# Designing an Antibody Fv Against an Addiction Module Antidote Protein

The starting design was an antibody Fv, a paired heavy-chain and light-chain variable domain, with no reliably predicted position on its target, an addiction module antidote protein from Actinomycetota. All structures and binding outcomes here came from computational prediction, and none was measured in an assay.

Target: MDLSEKYKKFDAADYLKDLDDVAAFLEGALEDSLEDPTAVPHALGIIARSQNMSELARRVGMSRDGLYKALSTDGNPTWSTILKVTNALGLRFELHSVA

Starting design: VH: EVQLQESGPSLVKPSQTLSLTCSVTGDSTTIGRWSWIRKFPGNKLEYMGYIKYDGDTYYHPSLKSRISITRDTSKNQHYLQLSSVTTEDTATYYCANGNLQYWGEGTLVTVSA VL: DIVLTQSPATLSVTPGDSVSLSCRASQSVIALLHWYQQKSHESPRLLIKYVSKRMSGIPSRFSGSGSGTDFTLSINSVETEDFGMYFCQQSRSGPWTFGGGTKLEIK

Predicted structure:
């Protein structure tokens, strides 16, 4: 175990205090998804920690460990998982035609 | 692995158009976004803009009247044109992918009479 | 434009020291704050995305923290390969902006 990682915290979760901040964060991550398909799952993981991982897992019908793994940097969550998490957070995707 | 390389002239005269090429290997310019960034003397970085896979562009507002970013997907290249340059456009120019994870080596362009 | 102010401008340390580099935003960037390293004669290298996500291949001695407008890049036990420039960058609002940089140099 790398002892230097014991002191690291995900401080980003501390300032996602309301739905406007969460939505803005997800929009930024969504732009990066053109280059990084893990950007949105990772952002949802950050958001989930700001809310209560155990409670979110209960709402979406997953184990806490299962939700954590799906939303980790190396996770590959299903579309169904992404939809359940966003719905449980009170969010939804909108698609806009671009010309 | 994605690799990017800038090419073009190292010296441009005031009022001319600066033209640079970014050659991309290890990924396709038909996917994602492709960026230009410059670094001025004194270590100031400026994001200049991007071109998307569908041809849509974004430009820094201060450059919008002078900048053009284009691409040739058959050559897997994208291009920067900056018109009406002055000595204030002297900088090292980089191309990068959209999330700024992969950068070219950079090319110094000097604008001088 | 969102202005990112980095401090100090120069930080002189001995290898083995632990250091913190500051980035302050003129308005909130939420978690859309990223850190880059640039060594002499090299291109910028993305170290950390979203305040604290260390990119693949980045040593664990690098960590990021912060909130809203105040952000820190920490290097625990600086190694000789770490000397160079460090920049923060925000992607919350166009135009995307960079900080002025902190030079980490050997004492």
């Amino acid at each position: 175990m790398d002892l230097s990682e014991k002191y690291k915290k995900f401080d980003a979760a501390d300032y996602l205090k309301d739905l406007d901040d969460v939505a803005a964060f997800l929009e930024g991550a969504l732009e990066d998804s053109l280059e990084d398909p893990t950007a949105v799952p990772h952002a949802l993981g950050i958001i989930a920690r700001s809310q209560n991982m155990s409670e979110l897992a209960r709402r979406v019908g997953m184990s806490r460990d299962g939700l954590y793994k799906a939303l980790s940097t190396d996770g590959n969550p299903t579309w169904s998982t992404i939809l359940k998490v966003t719905n449980a957070l009170g969010l939804r995707f909108e698609l806009h035609s671009v010309a | 692995e994605v690799q990017l390389q800038e090419s073009g002239p190292s010296l441009v005269k005031p009022s001319q158009t600066l033209s640079l090429t970014c050659s991309v290997t290890g990924d396709s310019t038909t996917i994602g976004r492709w960026s230009w960034i410059r670094k001025f003397p004194g270590n100031k970085l400026e994001y200049m803009g991007y071109i998307k896979y569908d041809g849509d562009t974004y430009y820094h507002p201060s450059l919008k009247s002078r900048i053009s970013i284009t691409r040739d997907t058959s050559k897997n290249q994208h291009y920067l044109q900056l018109s009406s340059v002055t000595t204030e456009d002297t900088a090292t120019y980089y191309c990068a992918n959209g999330n700024l994870q992969y950068w070219g080596e950079g090319t110094l362009v000097t604008v001088s009479a | 434009d969102i202005v990112l102010t980095q401090s100090p401008a120069t930080l002189s340390v001995t290898p083995g020291d632990s250091v913190s580099l500051s980035c302050r935003a003129s308005q909130s960037v939420i978690a859309l704050l990223h850190w880059y390293q640039q060594k002499s004669h090299e291109s910028p290298r993305l170290l950390i995305k979203y305040v604290s996500k260390r990119m693949s291949g980045i040593p664990s001695r690098f960590s990021g923290s912060g909130s809203g407008t105040d952000f820190t890049l920490s290097i625990n036990s600086v190694e000789t390969e770490d000397f160079g420039m460090y920049f923060c960058q925000q992607s919350r609002s166009g135009p995307w902006t960079f900080g002025g940089g902190t030079k980490l140099e050997i004492k």

Residues are numbered sequentially along each chain, not by an antibody convention. Each mutant was built on and compared with the incumbent, the best design up to that point.

## 1. Light-chain K53F

Light-chain Lys53, in the binding loop CDR-L2, had no assignable contacts while the complex was unsettled. K53F yielded a tighter predicted binder and became the incumbent. The model now placed the Fv with confidence, with the new ring against target His42 and Thr73. A flat, uncharged side chain probably suited this surface better than a flexible cation.

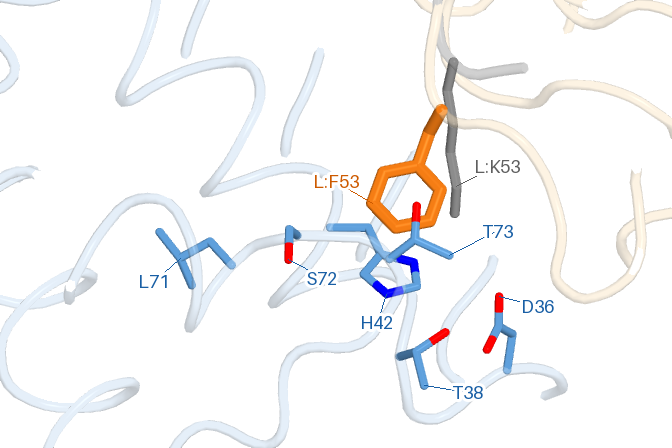
Light-chain K53F near target His42 and Thr73, with the old side chain gray, the new one orange and target residues blue. Each close-up shows one of several predicted models, with close polar atoms joined by dashes; the text counts only contacts that most of the models share.

## 2. Light-chain Y50V

Light-chain Tyr50, in CDR-L2, lay against target Phe25, Ala29 and Ala43 and hydrogen-bonded to Asp32. Y50V strongly disfavored predicted binding and was discarded. No reliable pose remained. Valine is hydrophobic, but it presumably lacked the reach to fill the site, and it has no hydroxyl to offer the aspartate.

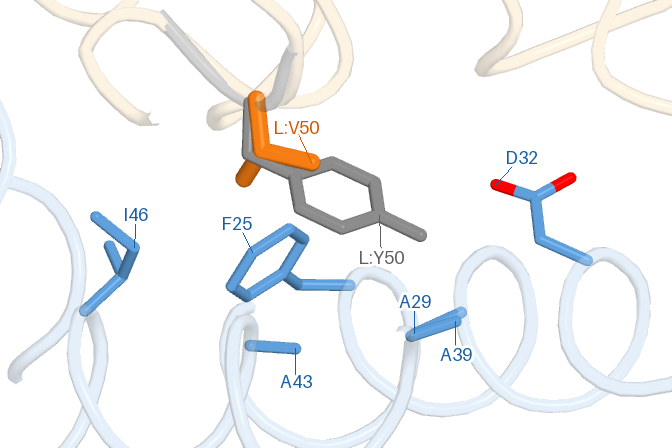
Light-chain Y50V, laid onto the earlier pose, near target Phe25, Ala29, Asp32 and Ala43.

## 3. Light-chain Y50H

Y50H replaced the same light-chain tyrosine, which bridged a nonpolar patch and target Asp32, with a smaller ring. The variant lost much of its predicted affinity and was dropped. Its placement was also uncertain, suggesting that a shorter, more polar aromatic could not reproduce tyrosine's fit.

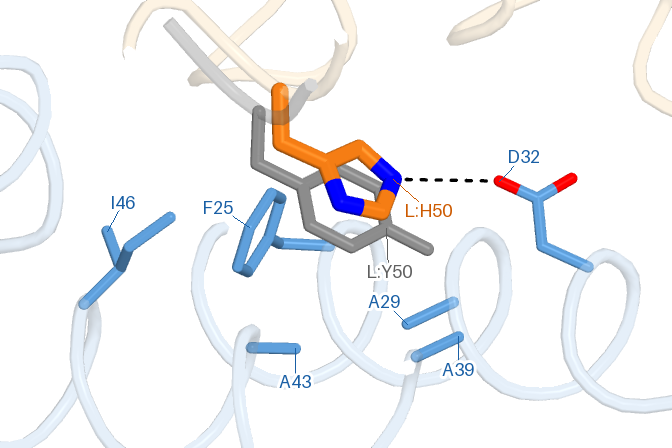
Light-chain Y50H near target Phe25, Ala29, Asp32 and Ala43.

## 4. Heavy-chain N99Y

Heavy-chain Asn99, in CDR-H3, rested against target Asp32 and Glu35, with a backbone hydrogen bond to the latter. For N99Y, the model reported severely impaired binding, so the incumbent stood. The mutant had no settled pose, perhaps because a large ring crowded this acidic stretch.

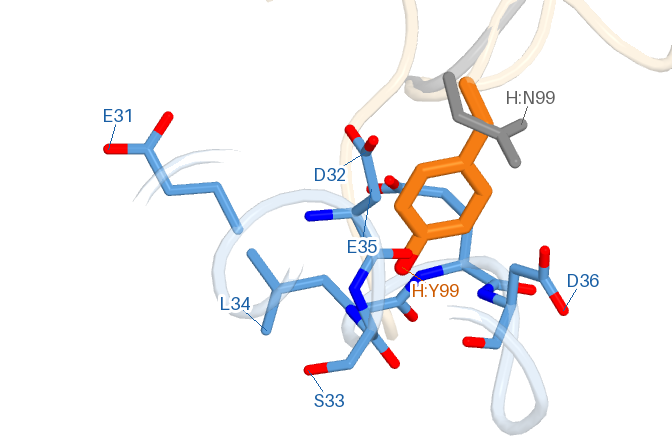
Heavy-chain N99Y, laid onto the earlier pose, near target Asp32, Glu35 and Asp36.

## 5. Heavy-chain T30I

Heavy-chain Thr30, in CDR-H1, made no lasting contact with the target. T30I yielded a binder predicted to be about equivalent to the incumbent and was not kept. Isoleucine also stayed clear of the target, so its added hydrophobicity apparently had nothing to act on.

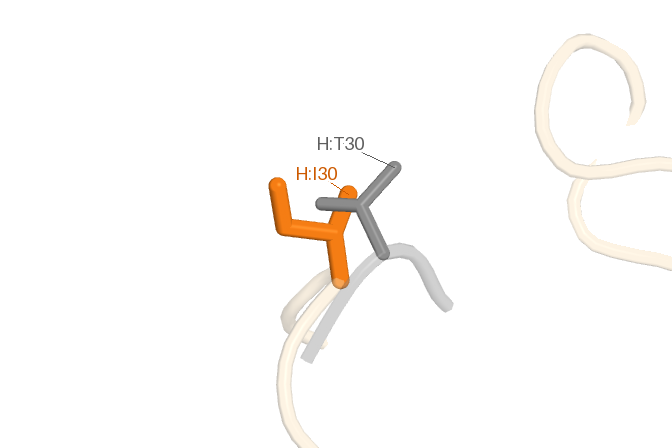
Heavy-chain T30I, with no target residue close enough to be drawn.

## 6. Light-chain I30F

Light-chain Ile30, in CDR-L1, leaned on target Asp21 and Ala24. I30F had a roughly neutral influence on predicted binding and was not adopted. Phenylalanine kept those partners and added a backbone hydrogen bond to target Tyr15, while light-chain Tyr50 reached target Ala39. The additions brought no clear benefit, and either hydrophobic side chain seemed adequate.

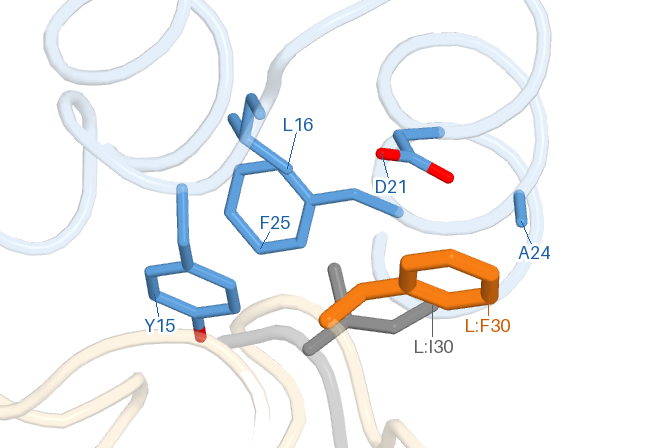
Light-chain I30F near target Tyr15, Asp21 and Ala24.

## 7. Heavy-chain N99F

N99F put a wholly nonpolar ring in place of heavy-chain Asn99, beside target Asp32 and Glu35. The variant's predicted affinity fell sharply, and it was rejected. As with tyrosine, the model could not place the binder reliably, which pointed to the ring itself more than to tyrosine's hydroxyl.

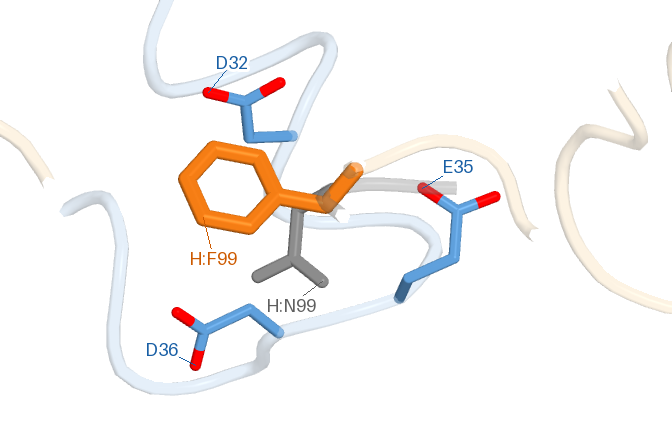
Heavy-chain N99F near target Asp32, Glu35 and Asp36.

## 8. Heavy-chain N99S

N99S shortened heavy-chain Asn99, the neighbor of target Asp32 and Glu35, while keeping it polar. The prediction was impaired binding, and asparagine stayed. Serine preserved the backbone hydrogen bond to Glu35 but lost the packing. Light-chain Lys49 switched its salt bridge from target Asp36 to Asp32, and light-chain Tyr50 met target Ala39. Serine may have been too small to support the original arrangement.

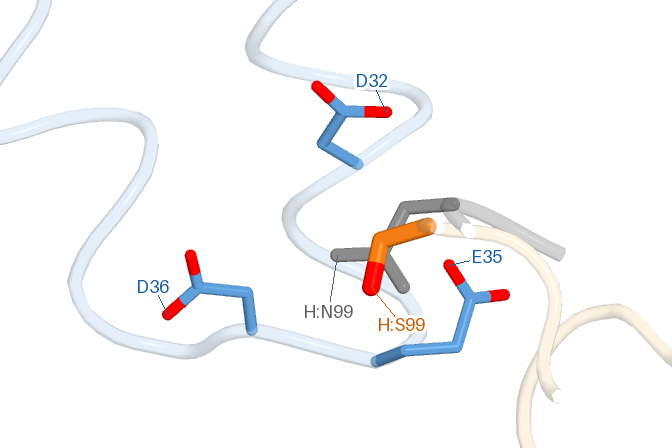
Heavy-chain N99S near target Asp32, Glu35 and Asp36.

## 9. Light-chain A31M

Light-chain Ala31, in CDR-L1, touched target Phe25. A31M yielded a binder computed to be roughly as tight as the incumbent and was set aside. Methionine likewise touched only Phe25, so its extra length evidently found no new partner.

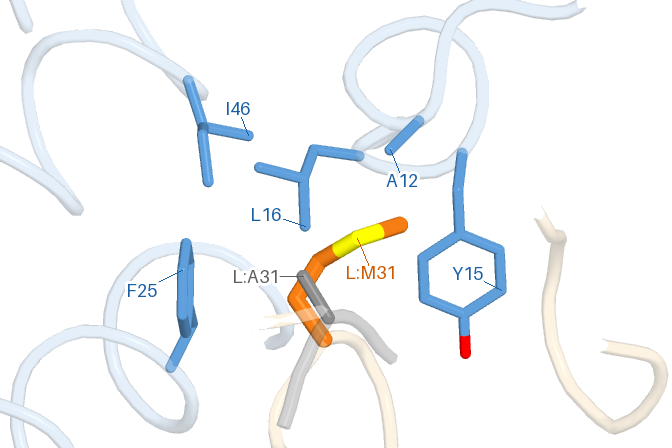
Light-chain A31M near target Ala12, Tyr15, Leu16 and Phe25.

## 10. Light-chain R54P

Light-chain Arg54, in CDR-L2, only grazed target Thr73. R54P had little influence on modelled binding and was not carried forward. A backbone hydrogen bond to Thr73 appeared. Since so drastic a swap was tolerated, the arginine side chain probably contributed little.

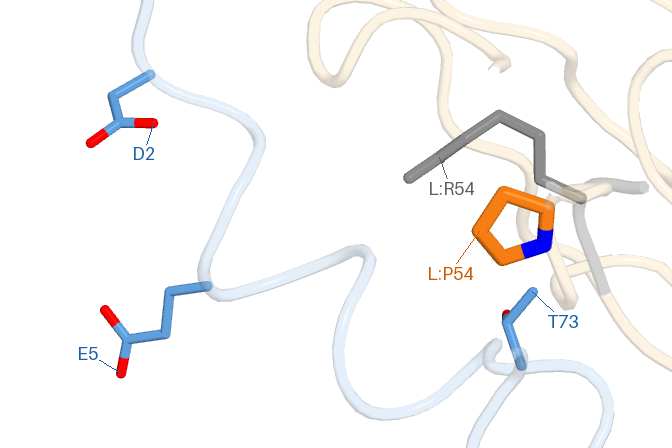
Light-chain R54P near target Asp2, Glu5 and Thr73.

## 11. Light-chain S28R

Light-chain Ser28, in CDR-L1, had no consistent target partner. The S28R variant gained predicted affinity and became the incumbent. Arginine formed a salt bridge with target Asp21, hydrogen-bonded to the backbone of Asp14 and Tyr15, and lay against Lys17. Elsewhere, light-chain Ile30 reached target Phe25, light-chain Ala31 reached target Tyr15, and heavy-chain Asn99 hydrogen-bonded to target Asp36. Arginine's long reach and polar bonds likely outweighed repulsion from the lysine.

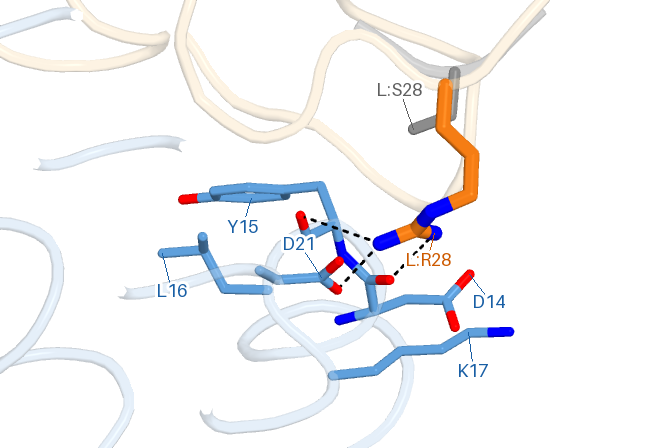
Light-chain S28R near target Asp14, Tyr15, Lys17 and Asp21.

## 12. Light-chain Y50M

Light-chain Tyr50 now contacted target Phe25, Ala29, Ala39, His42, Ala43 and Ile46, and still hydrogen-bonded to Asp32. For Y50M, the model indicated greatly impaired binding, and tyrosine was retained. The pose again became unreliable. Together with valine and histidine, methionine suggested that the site needed a broad ring and a well-placed hydroxyl, though no mutant separated the two.

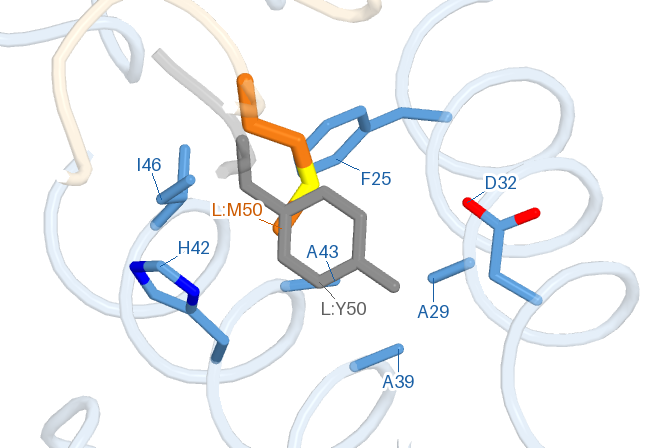
Light-chain Y50M near target Phe25, Asp32, His42 and Ile46.

## 13. Light-chain A31L

In the incumbent, light-chain Ala31 touched target Tyr15, Leu16 and Phe25. A31L yielded a tighter predicted binder, which took over as incumbent. Leucine kept those contacts and added target Ala12. Light-chain Val51 and Ser52 settled against target Phe10, and heavy-chain Arg33 against target Glu35.

Hydrogen bonds were lost from heavy-chain Asn99 to target Asp36, light-chain Arg28 to the target Tyr15 backbone, and light-chain Lys49 to target His42. Better filling of the hydrophobic cluster probably more than compensated.

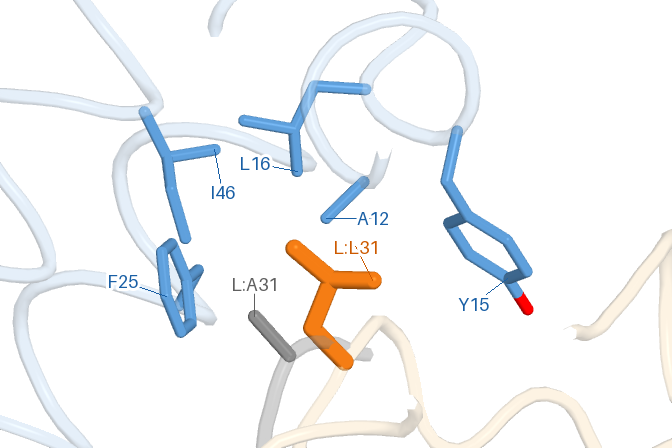
Light-chain A31L near target Ala12, Tyr15, Leu16 and Phe25.

## 14. Heavy-chain N99H

Heavy-chain Asn99 by now only brushed target Asp32, Glu35 and Asp36. N99H strongly disfavored predicted binding and was discarded. Yet histidine packed against these residues and hydrogen-bonded to Glu35. Heavy-chain Gly32 gained a backbone hydrogen bond with target Leu34, and light-chain Lys49 engaged target His42, while heavy-chain Arg33 lost its packing on target Glu35. These contacts did not explain so large a drop, although every ring tried here had fared poorly.

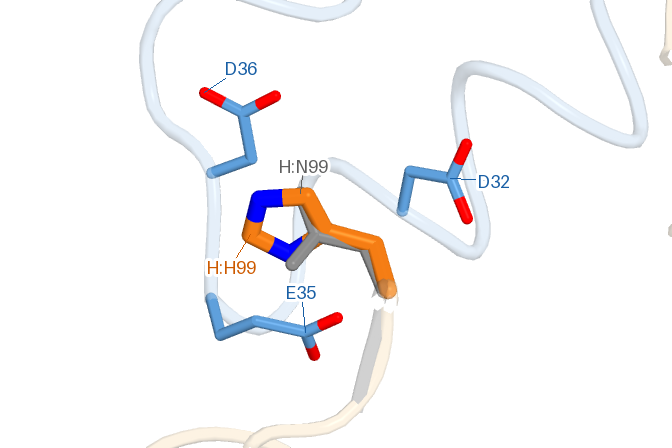
Heavy-chain N99H, with the old binder laid onto the new pose, near target Asp32, Glu35 and Asp36.

## 15. Light-chain L31M

Light-chain Leu31 sat among target Ala12, Tyr15, Leu16 and Phe25. The L31M variant lost a great deal of predicted affinity, so leucine stayed. Methionine again touched only Phe25. Light-chain Val51 and Ser52 left target Phe10, and light-chain Phe71 left target Tyr15, despite gains at target Ala29, His42 and Thr73. Methionine had earlier only matched alanine, so leucine's branched shape, beyond hydrophobicity alone, seemed to hold this cluster together.

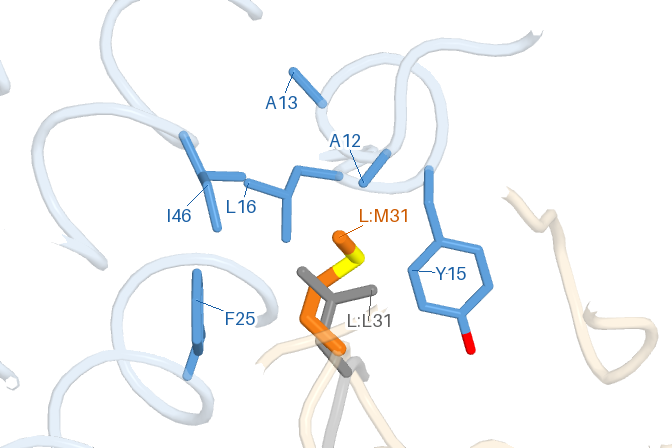
Light-chain L31M near target Ala12, Tyr15, Leu16 and Phe25.

## 16. Light-chain L32N

Light-chain Leu32, in CDR-L1, lay over target Gly28. For L32N, the model gave impaired binding, and the incumbent was unchanged. Asparagine made no stable contact, and light-chain Ile30 lost target Ala24, although light-chain Gly66 and Ser67 gained backbone hydrogen bonds to target Tyr15. Glycine leaves a flat spot on a helix, which nonpolar leucine probably covered better than an amide could.

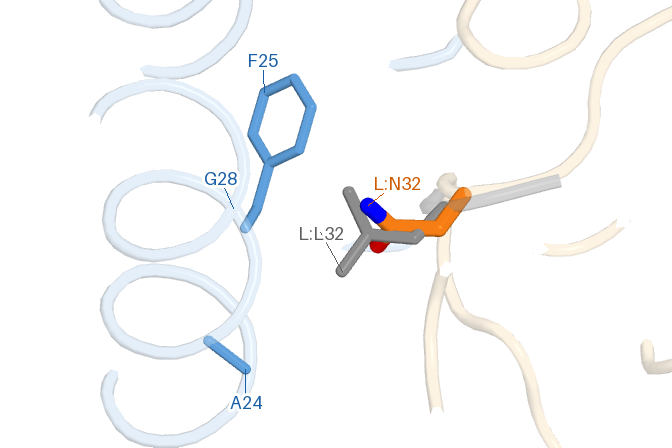
Light-chain L32N near target Ala24, Phe25 and Gly28.

## The resulting design

The best design carried light-chain K53F+S28R+A31L. Its predicted binding was far better than that of the start, although the modelled interface was only moderately confident.

Final design: VH: EVQLQESGPSLVKPSQTLSLTCSVTGDSTTIGRWSWIRKFPGNKLEYMGYIKYDGDTYYHPSLKSRISITRDTSKNQHYLQLSSVTTEDTATYYCANGNLQYWGEGTLVTVSA VL: DIVLTQSPATLSVTPGDSVSLSCRASQRVILLLHWYQQKSHESPRLLIKYVSFRMSGIPSRFSGSGSGTDFTLSINSVETEDFGMYFCQQSRSGPWTFGGGTKLEIK

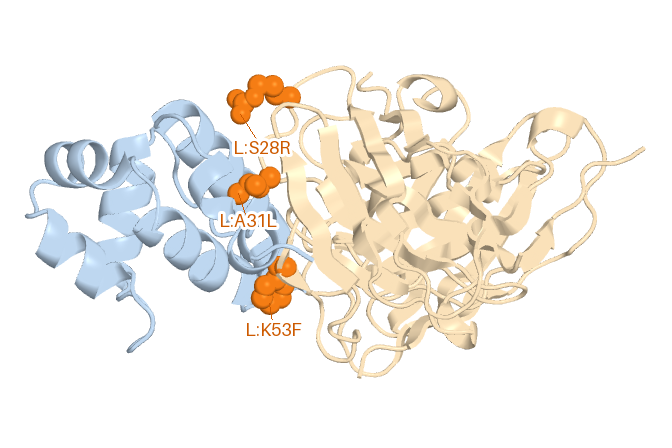
The whole final complex, with the target pale blue, the binder pale orange and the side chains that differ from the start as orange spheres.

## What this target wants from a binder

The predictions favored an interface carried mainly by the light chain, with a closely fitted hydrophobic center. They called for light-chain leucine at 31 among target Ala12, Tyr15, Leu16 and Phe25, leucine at 32 over target Gly28, tyrosine at 50 spanning target Phe25, His42 and Asp32, and phenylalanine at 53 against target His42. Light-chain position 30 accepted either isoleucine or phenylalanine.

Around that center, positive charges met target acids. Light-chain Arg28 paired with target Asp21, light-chain Lys49 with target Asp36, and heavy-chain Arg33 with target Asp32 and Glu35. Of these, only Arg28 was tested by an edit. Also untested were heavy-chain Tyr53, against target Leu34, His96 and Val98, and the light-chain contacts with target Phe10.

The predictions argued against replacing light-chain Tyr50, trading light-chain Leu31 for methionine, or putting asparagine at light-chain 32. Heavy-chain 99 was best left as asparagine, since serine did worse and rings far worse. Throughout, additional contacts alone were an unreliable guide to better predicted binding.